Engineer: The target is an MBL fold metallo-hydrolase from Streptomyces: GDLTLEGHTFELKGGPAGLPDRHYLWQAESRALLGGVLLFQQEHVWVADTPTPDDRAAWIDLLDEMAALAPELVVPGHRLPGTAADASAITATRAYLTAFEEELGKAADGAALTEALVKRYPDNGMLIAAQIGAKVAKGEMKWG

The starting binder is a nanobody, numbered sequentially along its chain: EVQLVESGGGLVQAGGSLRLSCVASGIDISDAILAWYRQPPGNERDWVATIYYKKTAYADSVKGRFTVSRDNAKNTLYLQMNSLEPEDTATYYCWDGLRNIWGQGTLVTVSS

The two are predicted to dock like this:
């Protein structure tokens, strides 16, 4: 369906079978993408709500769909643009999810996974996302 | 310095085929968001096709007739255009969607 925001119409996209509640807004005319909760940049990605490898793979597939639209403007979060953003929020989120799977395969437990993620992304904010996400992915905690 | 250089444009009859190339330098295209755009005479630039990792996407007007691909060893993006129509006449540009870098364009003219 469509949404109107400040006189502009956006297509609601996403919501694949593996992530039925995960959507983004797309306006083909201006090639603008509003990524909402799907896009993270310079923060540890919140993966507690996507606890399985299949869920995270579906997220990567959705990010690849978003990039394939060739967006010229990408806005992470809830704010309408005062500052234009490029596709780097898409590629950064994808890179983090890829790294998360790699480190998950090596780490013995949630604490070790957290340490690996922090070491790999020492400047990322939202440490709590890495801590909780790692515990959930290792089966040490349930979220939800 | 990142550069994108298109080639392969020319004059072709309706129903014909043409392959465009875009040679990149200064970047590794294997993980780039790469797209083809076209600008018909007197009109705005329109998106044509994108390739990113395993995903490709096409504008409805070219779907089934055009194929985007890349050769990572040659650092080159391609657009294979089949069943060309006069409305495909345009200057074709390649675009790096992450860095917002455009090539100079290559003109395709499709005659009836």

Analyst: All structures and effects here come from comparing computed models of the interface, not from measurements.

Engineer: The binder's Leu98, in CDR3, rests against target Ser88. Does L98P weaken binding?

Analyst: Yes, it is predicted to weaken it greatly, and no reliable binding mode emerges. Proline restricts the backbone and may distort CDR3. The starting design remains the reference.

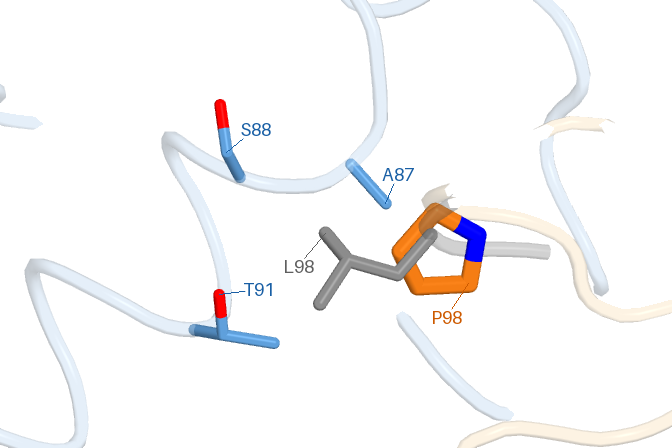
L98P on the earlier design's pose, with the old side chain gray, the new one orange, and target Ala87, Ser88 and Thr91 blue. Dashes in these pictures mark polar contacts in a single prediction; the text follows the consensus of the predictions, so the two can differ.

Engineer: The binder's Ala57, in CDR2, touches target Ala68, while Gly97 grazes target Ala87 and Leu98 meets target Ser88. Is A57P+G97H+L98P worth it?

Analyst: Probably not; binding is predicted to fall sharply, with no dependable placement. L98P does that alone, so this design says little about the other two edits.

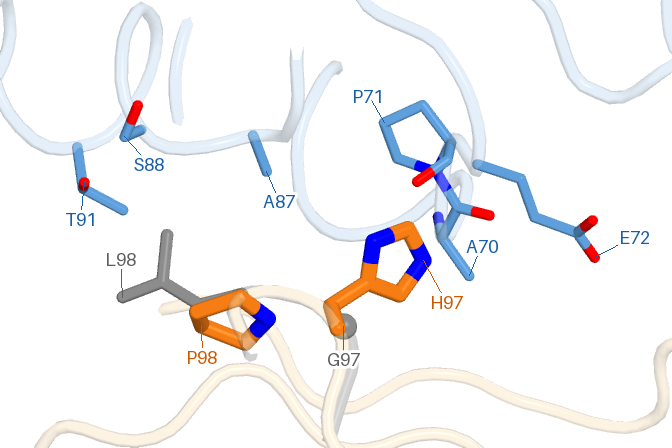
L98P and G97H on the earlier design's pose, near target Ala70, Glu72, Ala87 and Ser88.

Engineer: Thr50 in CDR2 contacts target Ala68 and Ala70 and hydrogen-bonds to the Ala68 backbone. Does T50V enhance affinity over the reference?

Analyst: No, predicted affinity is much diminished, and the binder's position becomes uncertain. Valine is about threonine's size but lacks its hydroxyl, so the likely cost is losing that hydrogen bond with nothing to replace it.

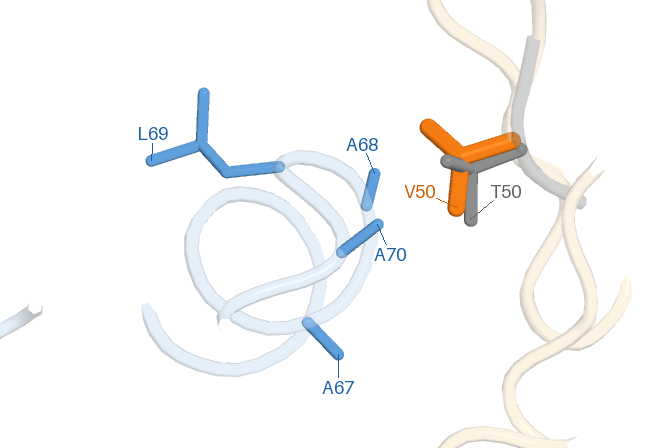
T50V on the earlier design's pose, beside target Ala67, Ala68, Leu69 and Ala70.

Engineer: How does L98I look, at the binder position touching target Ser88?

Analyst: Unremarkable, with predicted binding about unchanged. Ile98 touches target Thr91 instead, apparently trading one helix contact for a similar one. The reference keeps leucine.

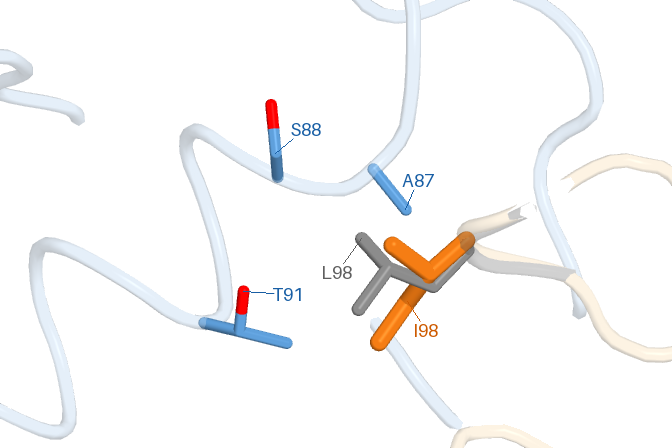
L98I beside target Ala87, Ser88 and Thr91.

Engineer: Ile33 in CDR1 touches target Ala67 and Thr91. Tyr52 in CDR2 lies against target Asp64, Ala67, Thr91 and Arg94, and Leu98 against target Ser88. Predict the effect of I33L+Y52F+L98V on complex formation.

Analyst: It is predicted to be favoured, and this design becomes the reference. Leu33 touches only target Ala67, Phe52 keeps the tyrosine's partners, and Val98 meets target Ala87, Ser88 and Thr91. The compact valine may sit better against that helix, but the three edits share the credit.

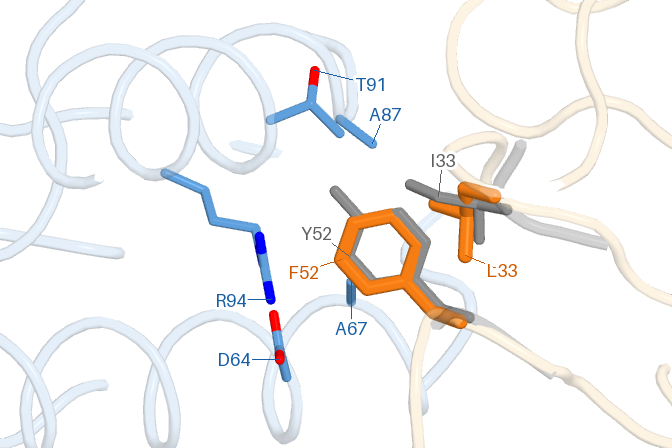
Y52F and I33L among target Asp64, Ala67, Ala87, Thr91 and Arg94.

Engineer: The binder's Phe52 now covers target Asp64, Ala67, Thr91 and Arg94. Does reverting it with F52Y weaken binding?

Analyst: No, predicted binding looks unaffected. Tyrosine has the same neighbours, suggesting that the ring does the work and that the previous gain comes from I33L, L98V or both. Phe52 stays.

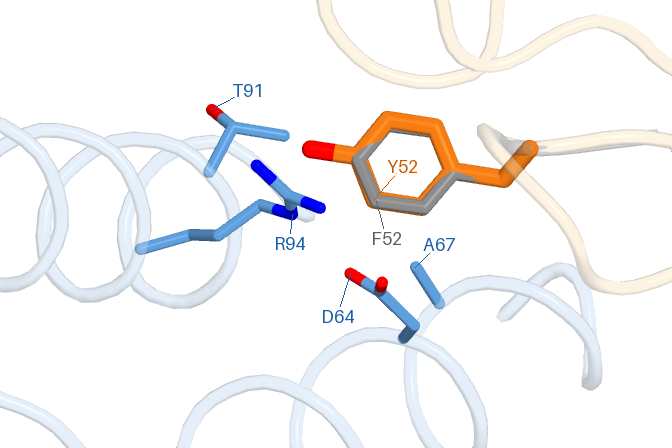
F52Y against target Asp64, Ala67, Thr91 and Arg94.

Engineer: I'm thinking about L33M+F52W+K55D. Besides that ring, it changes the binder's Leu33, against target Ala67, and Lys55, which forms a salt bridge with target Asp61 and leans on target Asp64. Worth it?

Analyst: Probably not; a large loss of binding is predicted, without a credible docked arrangement. Aspartate would face two acidic target residues, and tryptophan may be too bulky, though neither effect is isolated.

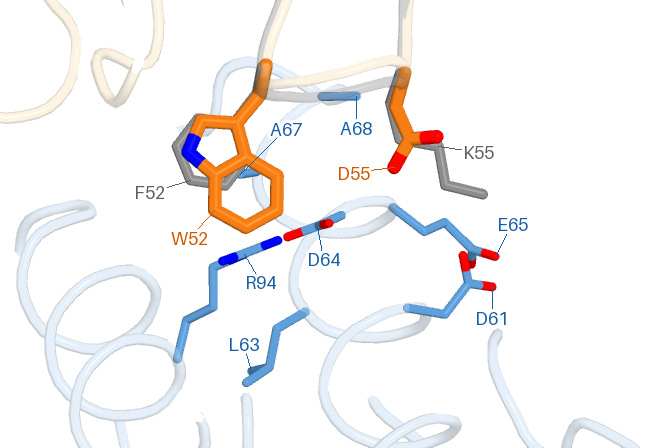
F52W and K55D on the earlier design's pose, near target Asp61, Asp64, Ala67 and Arg94.

Engineer: The binder's Ala57 touches target Ala68, Gly97 skims target Ala87, and Val98 meets target Ala87, Ser88 and Thr91. Does A57G+G97R+V98L show enhanced affinity?

Analyst: No, predicted affinity is diminished. Arg97 contacts target Ala87 and hydrogen-bonds to the target's Pro71 backbone, but Gly57 hardly reaches target Ala68 and Leu98 retains only target Thr91. Elsewhere, the binder's Tyr37 loses its hydrogen bond to target Glu72, and Thr50 loses its bond to target Ala68 and its contact with target Ala70. These scattered losses probably outweigh what arginine adds.

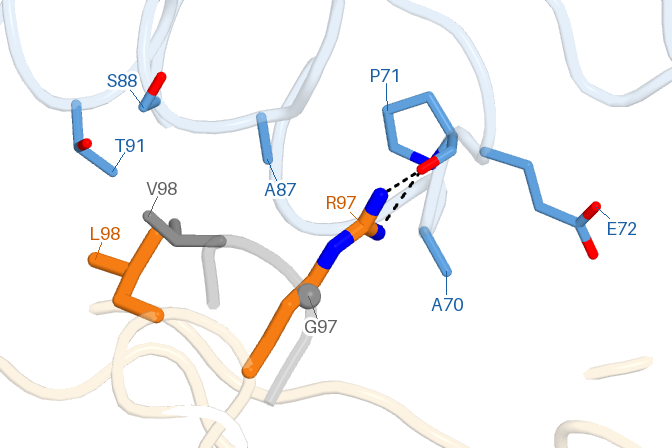
V98L and G97R near target Pro71, Ala87, Ser88 and Thr91.

Engineer: How does G97K look alone, replacing the binder glycine that brushes target Ala87?

Analyst: Poor; predicted binding deteriorates greatly. Lys97 does touch target Ala70, hydrogen-bond to the target's Pro71 backbone and form a salt bridge with target Glu72, while the binder's Tyr53 gains a hydrogen bond to target Arg94. However, the binder's Trp95 comes off target Ala70 and Glu72, and Thr50 also leaves Ala70. Lysine seems to displace packing worth more than its new polar contacts.

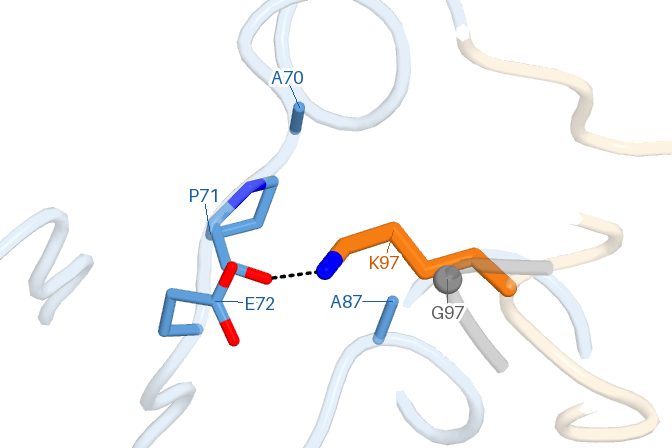
G97K beside target Ala70, Pro71, Glu72 and Ala87.

Engineer: Predict how A57Y+W95Y+V98Y affects complex formation. The binder's Ala57 sits on target Ala68, Trp95 on target Ala70 and Glu72, and Val98 on target Ala87, Ser88 and Thr91.

Analyst: It is predicted to be strongly disfavoured, and the model cannot place the binder with confidence. Two small side chains become bulky while the tryptophan shrinks, and any of these changes could spoil the fit.

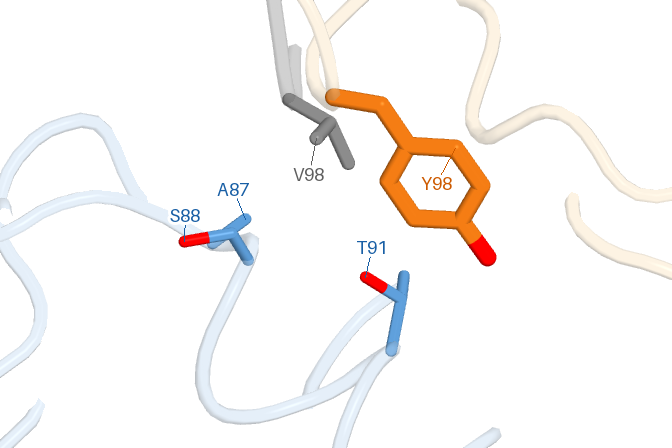
V98Y on the earlier design's pose, beside target Ala87, Ser88 and Thr91.

Engineer: Does A57Y alone, at the binder's contact with target Ala68, weaken binding?

Analyst: Yes, severely in the prediction, again leaving no trustworthy complex. There is probably too little room for a ring against this helix, which could by itself account for the previous design's result.

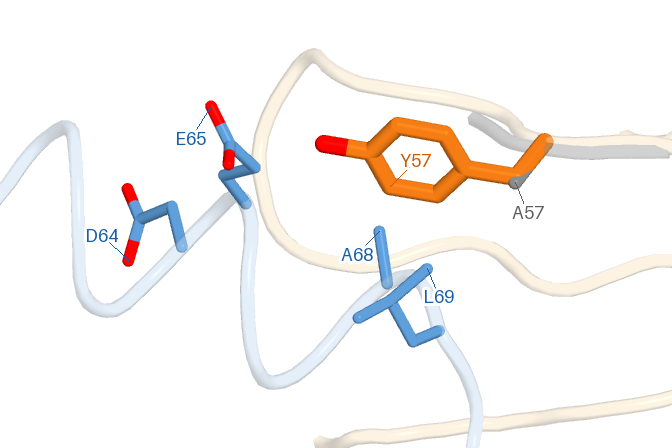
A57Y on the earlier design's pose, near target Asp64, Glu65, Ala68 and Leu69.

Engineer: What about F52N, replacing the binder ring that lies across target Asp64, Ala67, Thr91 and Arg94? Worth it?

Analyst: Probably not; binding is expected to drop steeply, and the binding mode is unresolved. A small polar amide presumably cannot span the two helices as phenylalanine and tyrosine do.

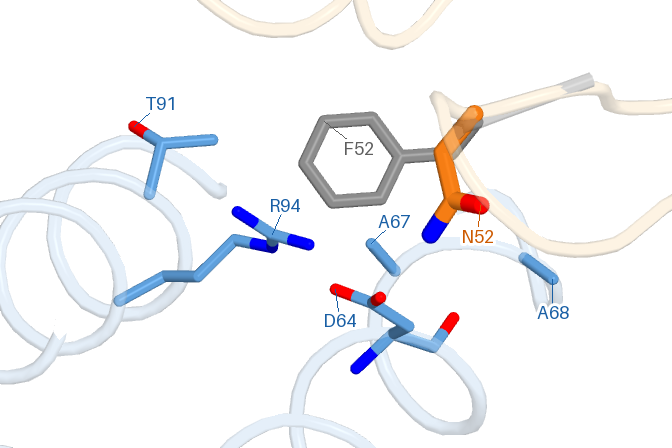
F52N on the earlier design's pose, among target Asp64, Ala67, Thr91 and Arg94.

Engineer: A35G+F52Y+G97F changes that same ring, along with Ala35 in CDR1, which just reaches target Ala70, and Gly97, which just reaches target Ala87. Is affinity enhanced over the reference?

Analyst: No, modelled affinity is greatly diminished. Tyr52 keeps the ring's contacts, Gly35 has no lasting partner, and Phe97 settles on target Ala70. The binder's Thr50 and Trp95 both lose that alanine, and Trp95 also loses target Glu72. The resemblance to G97K suggests crowding from position 97, although A35G may contribute.

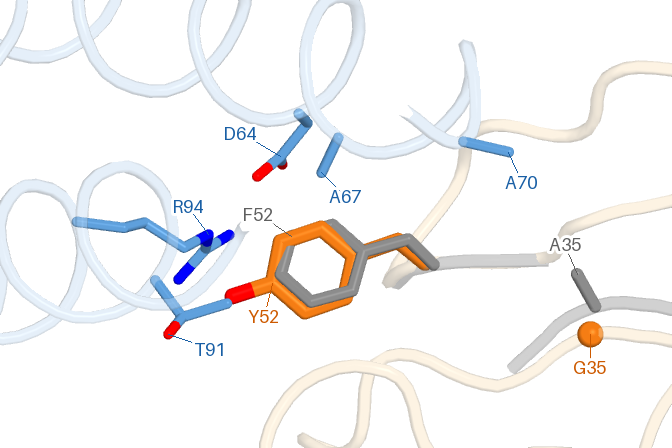
F52Y and A35G with target Asp64, Ala67, Ala70, Thr91 and Arg94.

Engineer: How does A57N look, where the binder's alanine rests on target Ala68?

Analyst: Promising: predicted binding improves, making this the new reference. Asn57 keeps that contact and hydrogen-bonds to the target's Ala68 backbone, while the binder's Thr50 gives up its own bond there. The amide appears small enough to fit yet long enough to take over the bond.

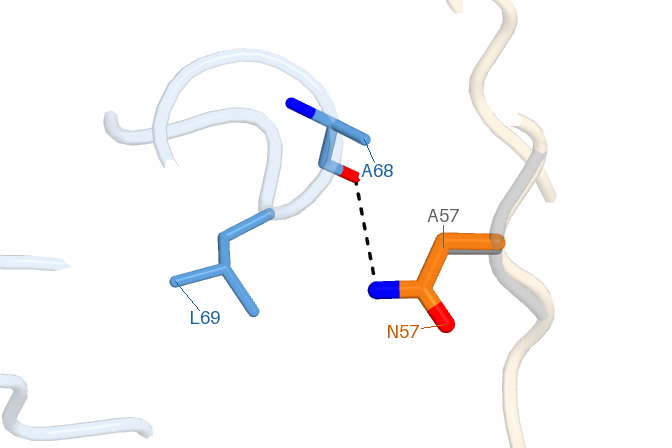
A57N beside target Ala68 and Leu69.

Engineer: The binder's Ala35 only grazes target Ala70. Is binding lower or higher after A35G alone?

Analyst: Much lower, by prediction. Gly35 makes no stable target contact, and although the binder's Thr50 regains its bond to target Ala68, Trp95 loses target Glu72. The alanine's methyl may support the tryptophan or steady the binder's fold, so a residue can matter with little direct contact.

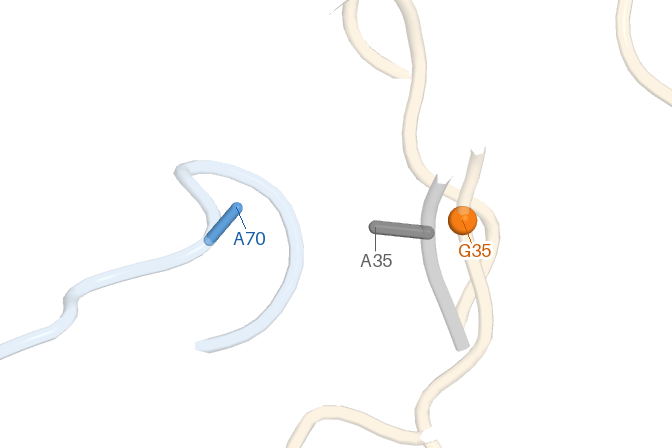
A35G beside target Ala70.

Engineer: The binder's Phe52 spans target Asp64, Ala67, Thr91 and Arg94, Lys55 pairs with target Asp61, and Asn57 bonds to target Ala68. Does F52W+K55N+N57I weaken binding?

Analyst: Yes, a large loss is predicted, with no clear way to dock. The edits enlarge the ring, remove the salt bridge's positive charge and eliminate the bonding amide at 57. Each is a plausible cause, but their shares are unknown.

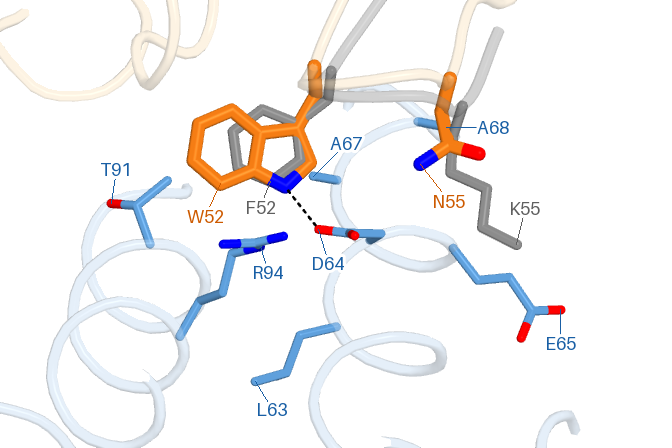
F52W and K55N near target Asp64, Ala67, Ala68, Thr91 and Arg94.

Engineer: Is N57S worth it, changing the binder residue that touches target Ala68 and bonds to its backbone?

Analyst: Probably not; binding is predicted to fall. Ser57 still touches target Ala68, but the hydrogen bond passes back to the binder's Thr50. Serine may be too short to make it from position 57.

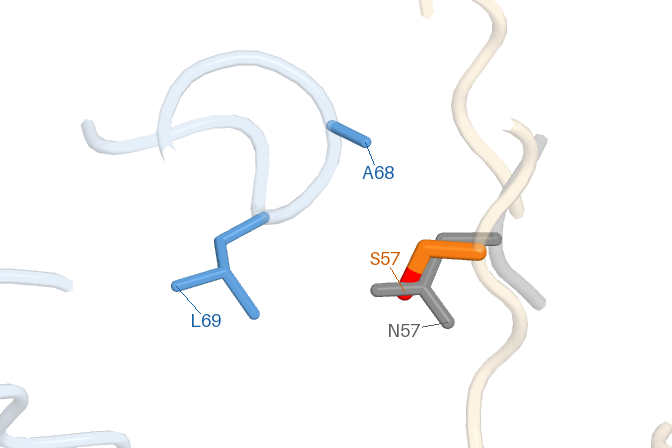
N57S beside target Ala68 and Leu69.

Engineer: F52Y+N57G+V98I alters the binder's ring across the two helices, its amide at target Ala68, and its valine on target Ala87, Ser88 and Thr91. Is binding lower or higher?

Analyst: Far lower in the prediction, with no convincing bound arrangement. Tyr52 and Ile98 are each tolerated in earlier designs, so suspicion falls on Gly57, which removes the amide and loosens the backbone. The combination could also be responsible.

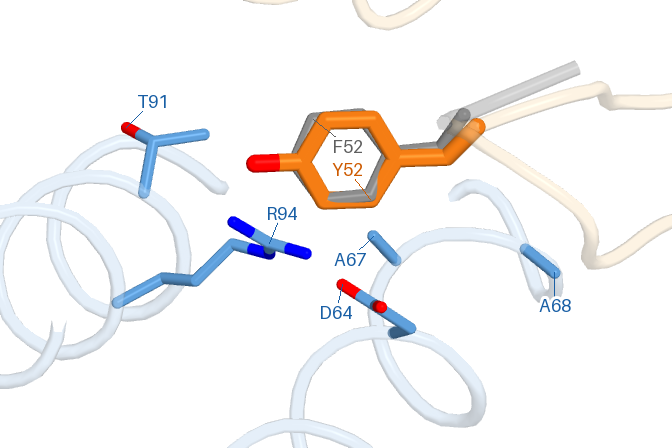
F52Y among target Asp64, Ala67, Ala68, Thr91 and Arg94.

Engineer: Which design is best overall?

Analyst: The one carrying I33L+Y52F+A57N+L98V. It is predicted to bind far better than the start, with a confidently modelled interface: EVQLVESGGGLVQAGGSLRLSCVASGIDISDALLAWYRQPPGNERDWVATIFYKKTNYADSVKGRFTVSRDNAKNTLYLQMNSLEPEDTATYYCWDGVRNIWGQGTLVTVSS

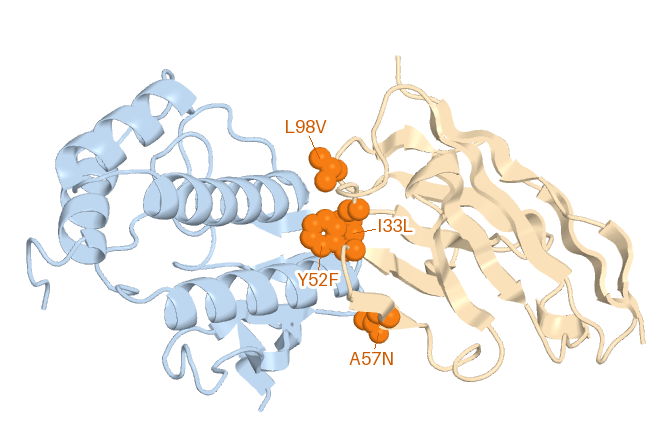
The whole final complex, with the target pale blue, the binder pale orange, and side chains that differ from the start as orange spheres.

Engineer: What does this target want from a binder?

Analyst: The predictions favour a close fit over its alanine-rich helical surface and the adjoining loop. Binder position 52 suits phenylalanine or tyrosine, bridging target Asp64 and Ala67 to Thr91 and Arg94, with the binder's Tyr53 alongside. Position 57 does best with asparagine bonding to the target's Ala68 backbone. Aliphatic side chains suit binder positions 33 and 98, with leucine and valine the best pair seen. The binder's Lys55 complements target Asp61, though no single edit tests its worth.

Around the target's Ala70 and Glu72, the predictions favour keeping the binder's Thr50 and Trp95, with alanine at 35 and glycine at 97. The framework contributes too, with Tyr37 bonding to target Glu72 and Trp47 resting on target Arg31 and Ala70.

They disfavour binder proline at 98, valine at 50, asparagine at 52, tyrosine at 57 and glycine at 35. Every design with a large side chain at 97 also fares worse, probably because its new contacts come at the expense of existing packing.